Designing a minibinder against FliW

The target is the flagellar assembly factor FliW from Paenibacillus: MNVDSPVFLFDQGIPGFENLRQFIFLEIEGNIPMRLMKSLEDQHISLLVVSPFFIYPEYEWELSEPVKQELLIKTEADVEVWSIVTLPAEPSQATLNLLAPLVLNRNEKVGKQLILHDSTYSSRAPLIRA

The starting design is a 73-residue minibinder: MSRRMRRLIQYFNATLEAFAEVAEDVRRRLAPGAPEEEARRILRGEYPVTFSDEDIRLAIEKLRRRIAEIDAQ

The two are predicted to dock like this:
Amino acid sequence: MNVDSPVFLFDQGIPGFENLRQFIFLEIEGNIPMRLMKSLEDQHISLLVVSPFFIYPEYEWELSEPVKQELLIKTEADVEVWSIVTLPAEPSQATLNLLAPLVLNRNEKVGKQLILHDSTYSSRAPLIRA
Amino acid sequence: MSRRMRRLIQYFNATLEAFAEVAEDVRRRLAPGAPEEEARRILRGEYPVTFSDEDIRLAIEKLRRRIAEIDAQ
């Protein structure tokens, strides 16, 4: 366990795991833009996440003022974005959730899973692009 | 494409392969005795497979072997 990893508070949990609020984001060997989002409250719950900008450099949307206030975001430098990865049996068919990103304030150590209601982004976007 | 970027993509793909193998093991464990609702969601691929600490350790071990092979090329 990496005890130096900051703990992020998801005050409302995330959809599907509303009772889990404390997460750490563990680095993966190889210095790749992926993390393990590990619950500190249930040792059986870790999710693979990826930087959506590594796969889709064009990925872009605006944070609403209510979300900025909720997450204590003052500048863009506060913001980290991760997308949850789904791994089916065939890894070439892996997807990432661009519709519902995880947004962190890296300085205040809080986070939230958003739903981009006004976008056409897919919740199952291909991770391997042709 | 730079050599650094090619190597990063190789590590990225190796990571997906290692975790996909472990995800398959997780799904196999869930078939017998798993809560029927959760097992159905996971088997259909509609929800992400979650990893335990043991699953992560195994995936990292597999990843390290793949990285060593990549580095030897």

The site is largely hydrophobic. The binder's first helix lies across target residues including Ile28, Ile32, Met34, Leu36, Phe54 and Leu127, and reaches the loop carrying Leu87, Pro88 and Pro91. A binder loop runs beside the target strand at Ser46, and the binder's third helix forms salt bridges with the target's Lys38 and Glu29.

All structures and binding effects here are computed, and none was measured. Each mutant is built on and compared with the reference, the best design so far.

1. What does D53S do at the start of the binder's third helix? Predicted binding is about the same. Asp53 forms a salt bridge with the target's Lys38, and serine replaces it with a hydrogen bond while keeping the backbone hydrogen bond to the target's Gln43. A neutral polar partner seems enough for this lysine, but the starting design remains the reference.

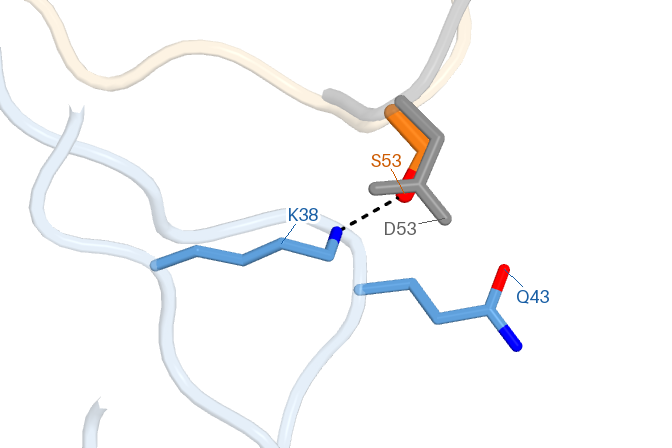
D53S beside the target's Lys38 and Gln43, with the old side chain in gray, the new one in orange and target residues in blue. Dashes in these pictures mark polar contacts in a single prediction; the text goes by what most predictions agree on, which may be fewer bonds.

2. Can lysine stand in for arginine in the first helix, as R27K? Here predicted affinity holds steady. Both side chains donate a hydrogen bond to the backbone of the target's Leu87. Lysine gives up arginine's contact with the target's Pro88, while binder Phe12 gains one with the target's Pro33. The mutation is not kept.

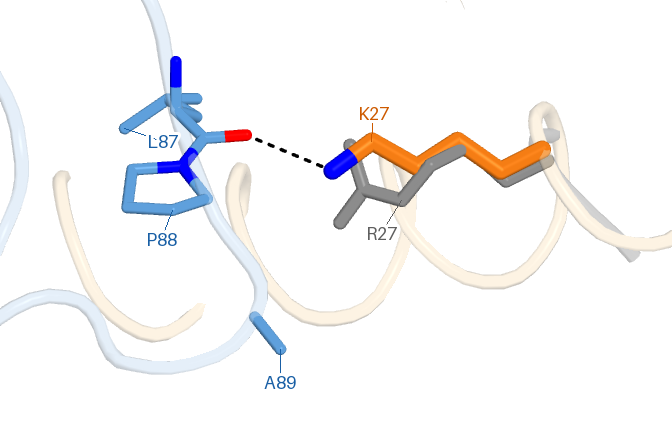
R27K with the target's Leu87, Pro88 and Ala89.

3. What about A20V, a larger side chain in the same helix? The modelled interaction is essentially unchanged. Ala20 touches the target's Pro91, and valine reaches Leu87 and Ala89 on that loop as well. There appears to be room for a branched side chain, but filling it brings no clear gain, so alanine stays.

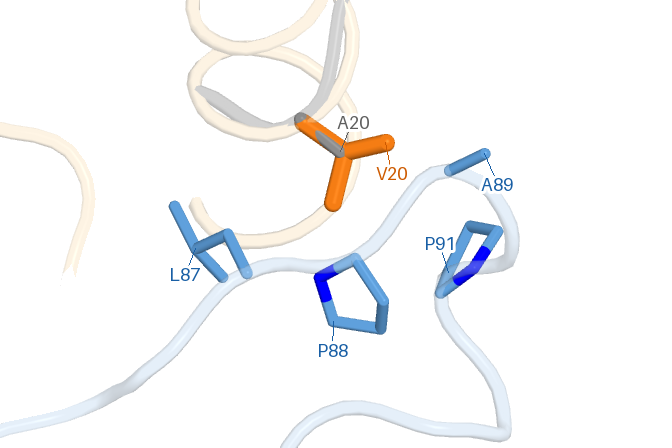
A20V against the target's Leu87, Pro88, Ala89 and Pro91.

4. Does S52N matter in the binder's loop? It makes little difference to predicted binding. Asparagine rests against the target's His44 just as serine does, although neighbouring binder Asp53 loses its backbone hydrogen bond to the target's Gln43. Either small polar residue seems acceptable, and the reference stands.

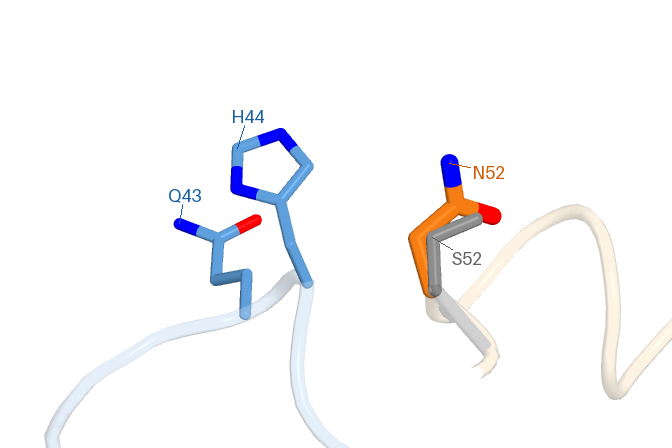
S52N next to the target's Gln43 and His44.

5. How does the first helix respond to N13F/L30H? The pair is predicted to improve binding, and this mutant becomes the reference. The contacts do not explain why. Binder residue 13 only grazes the target's Ile128 as either asparagine or phenylalanine, and residue 30 has no consistent contact before or after. Since the mutations arrive together, neither can take the credit.

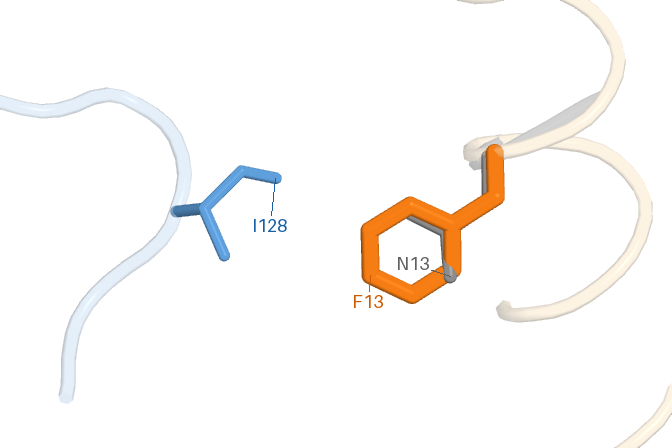
N13F near the target's Ile128.

6. What happens with a ring at position 27, in R27H? Predicted affinity falls. Histidine preserves the hydrogen bond to the backbone of the target's Leu87 but loses the contact with Pro88 beside it. Arginine's long chain and flat, charged tip may fit this loop better, though lysine lost that same contact without apparent cost in the starting design.

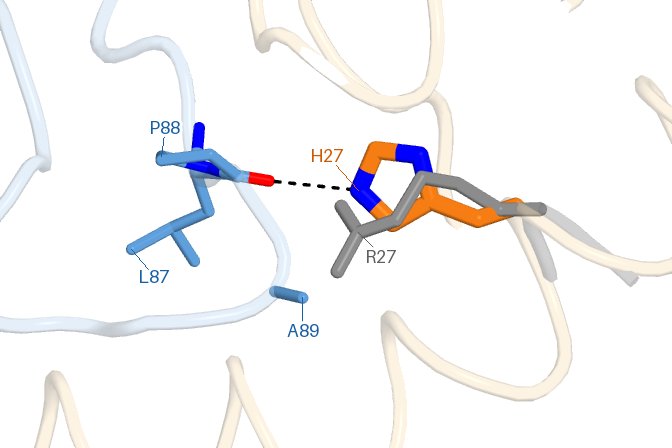
R27H with the target's Leu87, Pro88 and Ala89.

7. What follows when G45K puts a long side chain in the binder's loop? The modelled interaction gets weaker. Gly45 brushes the target's Thr86 and Pro88, whereas lysine finds no lasting partner, and binder Asp53 no longer rests against the target's Gln43. A long, charged residue may disturb how the loop settles while offering nothing in return.

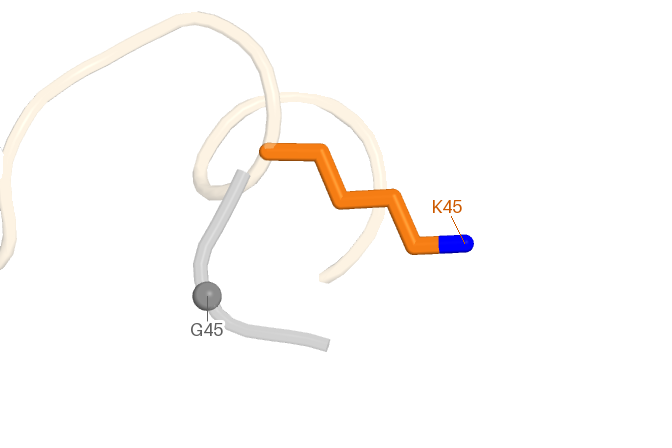
G45K, with the old binder laid onto the new pose and no target residue close enough to be drawn.

8. How does T15Y fare in the middle of the first helix? It is predicted to diminish binding. Thr15 nestles among the target's Ile28, Ile32 and Met34. Tyrosine keeps these partners, touches the target's Glu29 and hydrogen-bonds to the backbone of Ile28 and Glu29. However, binder Leu8 loses the target's Phe54, suggesting that the bulky ring changes how the helix sits.

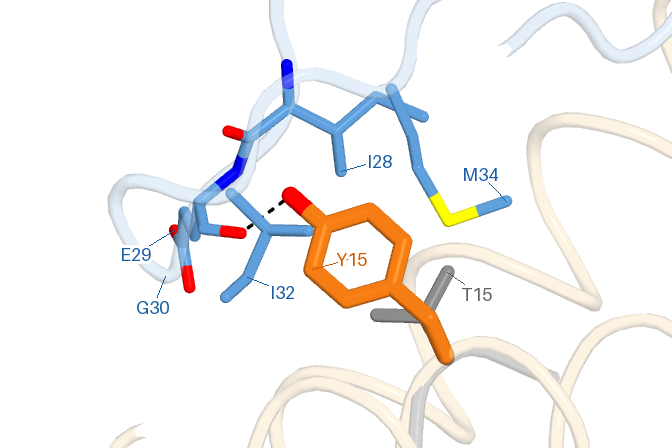
T15Y among the target's Ile28, Glu29, Gly30, Ile32 and Met34.

9. Now take two loop mutations together: what does P48R/S52Y do? Predicted binding is much weaker. Arginine retains proline's contact with the target's Ile84, reaches its Phe17 and hydrogen-bonds to the backbone of its Pro15. Tyrosine still meets the target's His44, but binder Asp53 loses both its backbone hydrogen bond and its packing with the target's Gln43. Lost proline rigidity or added bulk at position 52 could be responsible.

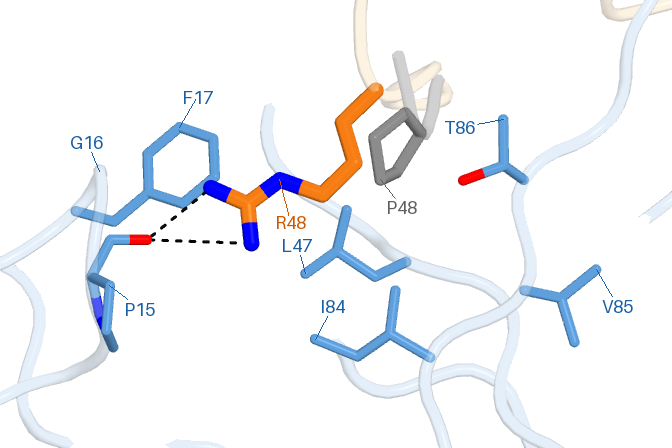
P48R with the target's Pro15, Phe17, Ile84 and Thr86.

10. What does R27K do now that the reference carries Phe13 and His30? This time predicted affinity falls. Lysine again keeps the hydrogen bond to the target's Leu87 backbone and lets go of Pro88, and now binder Asp53 also loses its packing against the target's Gln43. A substitution tolerated in one background need not be tolerated in another.

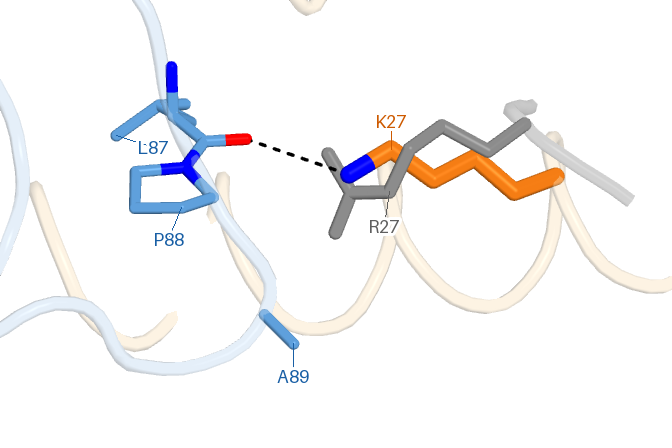
R27K in the newer background, with the target's Leu87, Pro88 and Ala89.

11. And if the loop glycine gains just a methyl group, in G45A? Predicted binding stays about level. Alanine settles against the target's Pro88, while binder Leu16 and Thr50 pick up the target's Leu87 and Leu47, respectively. Taken with the lysine mutant, this suggests that position 45 prefers a small residue, though not strictly glycine. The reference is unchanged.

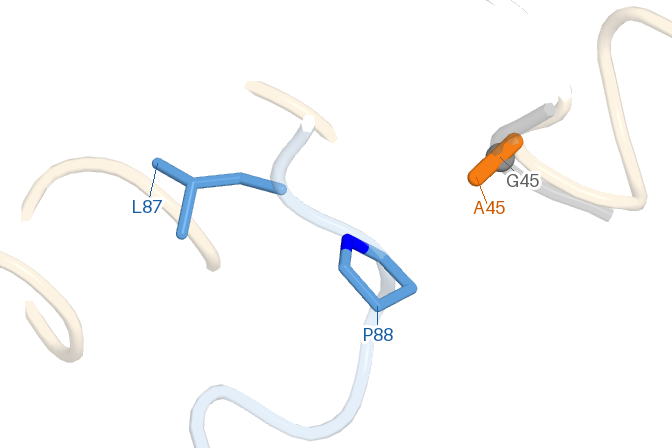
G45A beside the target's Leu87 and Pro88.

12. What comes of replacing two aromatic residues in the first helix, with Y11D/F19H? The modelled interaction hardly changes. Aspartate touches the target's Gly30 as tyrosine does. Histidine keeps phenylalanine's contact with the target's Leu48 but trades Leu36 for Ile28. Elsewhere, binder Phe12 gains the target's Ile128, and binder Arg64 loses packing against its Glu29. Gains and losses may offset one another, and the pair is not carried forward.

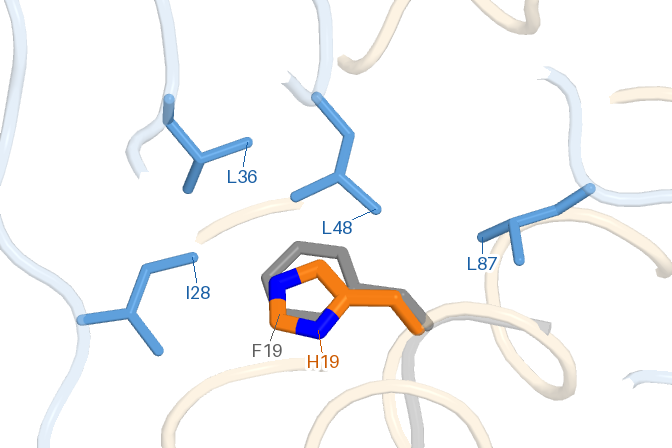
F19H among the target's Ile28, Leu36, Leu48 and Leu87.

13. Where does P48V/V49A, again in the loop, leave the design? These mutations are predicted to impair binding. Valine at position 48 touches the target's Thr86 in place of Ile84, while position 49 only skims the target's Ser46 and Leu47 with either side chain. Proline may help by holding the loop's shape, but its role cannot be separated from the trimming of Val49.

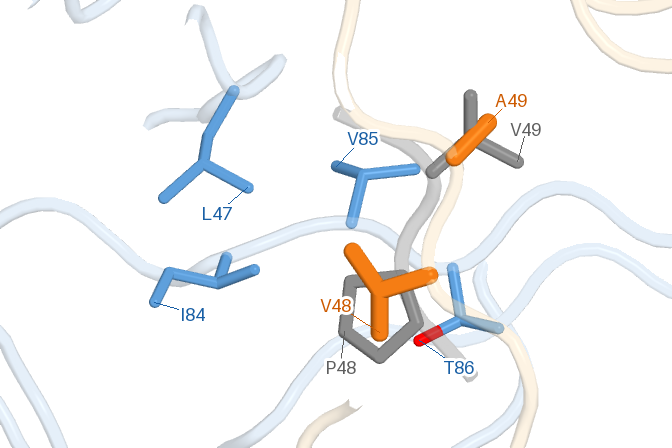
P48V/V49A with the target's Leu47, Ile84, Val85 and Thr86.

14. How do the hydrophobic substitutions T15M/F19L play out in the first helix? Predicted binding is weaker. Methionine keeps threonine's partners and adds the target's Glu29, while leucine holds the target's Leu48 but loses Leu36. Nearby contacts rearrange: binder Tyr11 moves from the target's Gly30 to Ile32, and binder Leu16 leaves the target's Met34. As with tyrosine, extra size at position 15 may unsettle the helix, although F19L could also contribute.

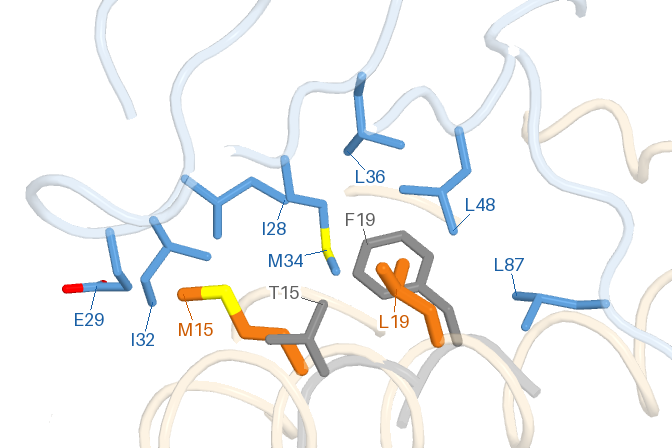
T15M/F19L with the target's Ile28, Glu29, Ile32, Met34, Leu36 and Leu48.

15. What is the effect of exchanging one ring for another in the loop, with F51H? Predicted affinity falls sharply. Phe51 lies against the target's Ser46, and their backbones are hydrogen-bonded. Histidine keeps that bond and adds a side-chain hydrogen bond to the same backbone, but loses the packing, and binder Asp53 loses its packing with the target's Gln43. A smaller, more polar ring seems a poor substitute, even with the added bond.

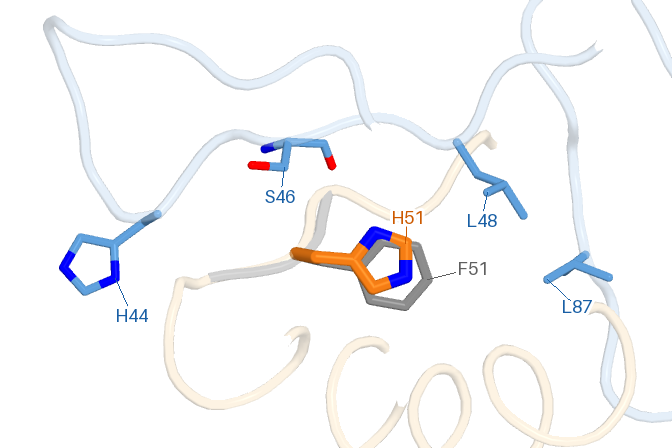
F51H with the target's His44, Ser46, Leu48 and Leu87.

16. What about A20G/F51V, spanning helix and loop? The modelled interaction gets much weaker. Glycine loses alanine's contact with the target's Pro91, only brushes its Leu87, and generally favors helices less. Valine keeps both the backbone bond and the packing with the target's Ser46, yet binder Ser52 and Asp53 lose packing against the target's His44 and Gln43. A large ring at position 51 may support this stretch, but the glycine could share the blame.

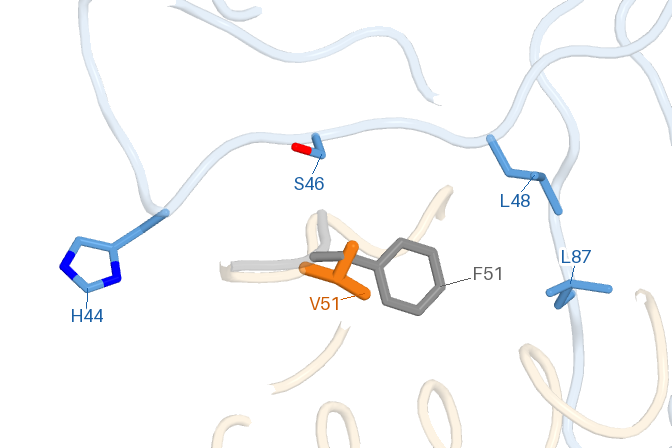
F51V with the target's His44, Ser46, Leu48 and Leu87.

17. How does L16Y perform on the contact face of the first helix? It is predicted to diminish binding. Leu16 sits against the target's Met34 and Leu127. Tyrosine leaves Met34, keeps Leu127, spreads to the target's Leu87, Pro91, Ala94 and Ile128, and hydrogen-bonds to the Pro91 backbone. Meanwhile, binder Ala20 loses Pro91. The ring may displace a good fit, so its wider reach does not pay.

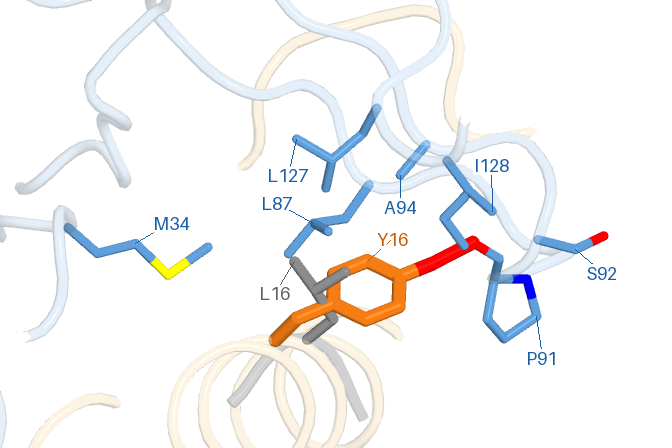
L16Y among the target's Met34, Leu87, Pro91, Ala94, Leu127 and Ile128.

18. What results from R27L/P48D, in the first helix and the loop? Predicted binding is far weaker. Leucine's side chain cannot donate arginine's hydrogen bond to the target's Leu87 and makes no stable contact at all. Aspartate gives up the target's Ile84 and only just reaches its Thr86. Each mutation removes an interaction, and either or both could account for the drop.

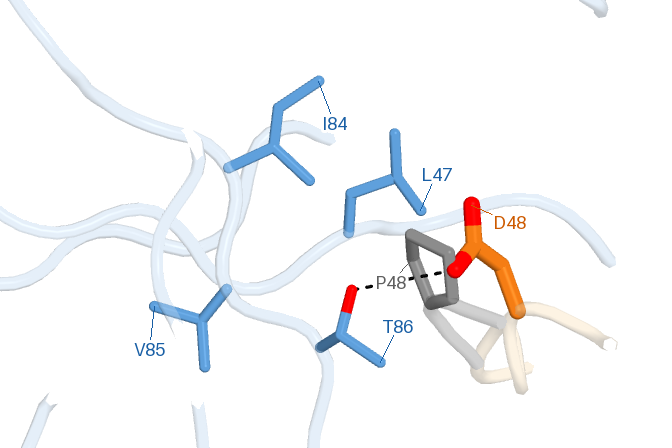
P48D with the target's Leu47, Ile84, Val85 and Thr86.

19. What does a hydroxyl on the loop's aromatic ring do, in F51Y? Predicted affinity rises, and this mutant becomes the reference. Tyrosine keeps the backbone hydrogen bond with the target's Ser46 but no longer packs against it, and binder Glu24 gains a contact with the target's Ala89. The hydroxyl shows no hydrogen bond to the target, so the contacts leave the gain largely unexplained. Keeping a large aromatic ring does fit the results with histidine and valine.

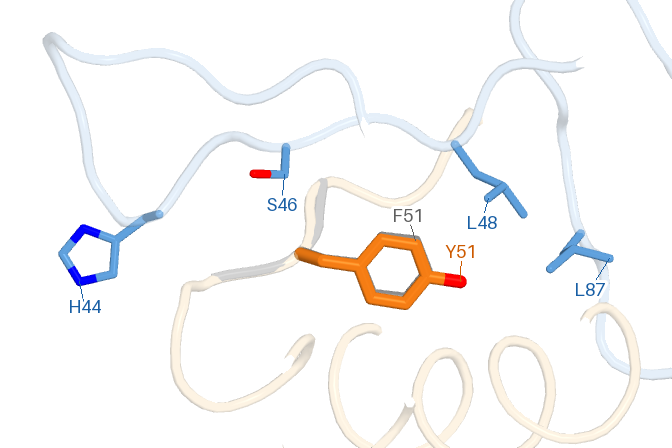
F51Y with the target's His44, Ser46, Leu48 and Leu87.

The best design overall carries N13F/L30H/F51Y, and its predicted binding is stronger than that of the starting design: MSRRMRRLIQYFFATLEAFAEVAEDVRRRHAPGAPEEEARRILRGEYPVTYSDEDIRLAIEKLRRRIAEIDAQ

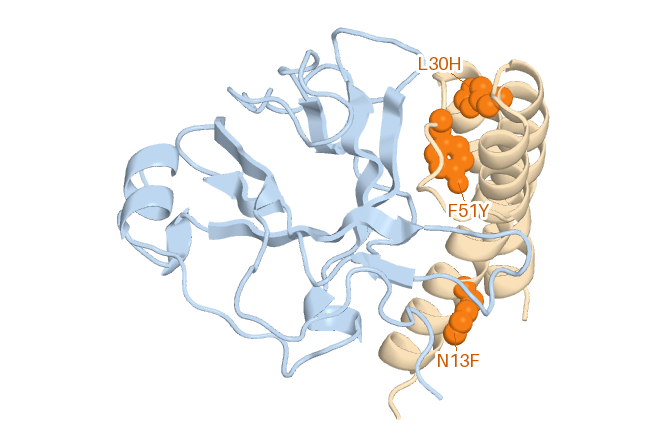
The final complex, with the target in pale blue, the binder in pale orange and the side chains changed by N13F/L30H/F51Y as orange spheres.

What, then, does FliW want from a binder? The predictions favor a helix that lays Leu8, Phe12, Thr15, Leu16 and Phe19 across the target's hydrophobic surface, with a compact residue at 15, leucine rather than tyrosine at 16, and alanine or valine at 20. Arginine is the preferred side chain at 27, where it meets the target's Leu87 backbone and Pro88. Phe13 and His30 are favored as a pair, for reasons that remain unclear.

In the binder's loop, the predictions favor a small residue at 45, a small polar one at 52, and a large aromatic ring at 51, preferably tyrosine, with its backbone paired to the target's Ser46. Proline looks safest at 48, although it was only replaced alongside other mutations. In the third helix, aspartate or serine at 53 can serve the target's Lys38, while Ile56, Arg64 and Ile67 make contacts but were never varied.

The models argue against tyrosine at 15 or 16, lysine at 45, histidine at 51 and replacing Arg27. On this target, several mutants that add hydrogen bonds are predicted to bind more weakly, so a new bond is no substitute for a side chain that fits.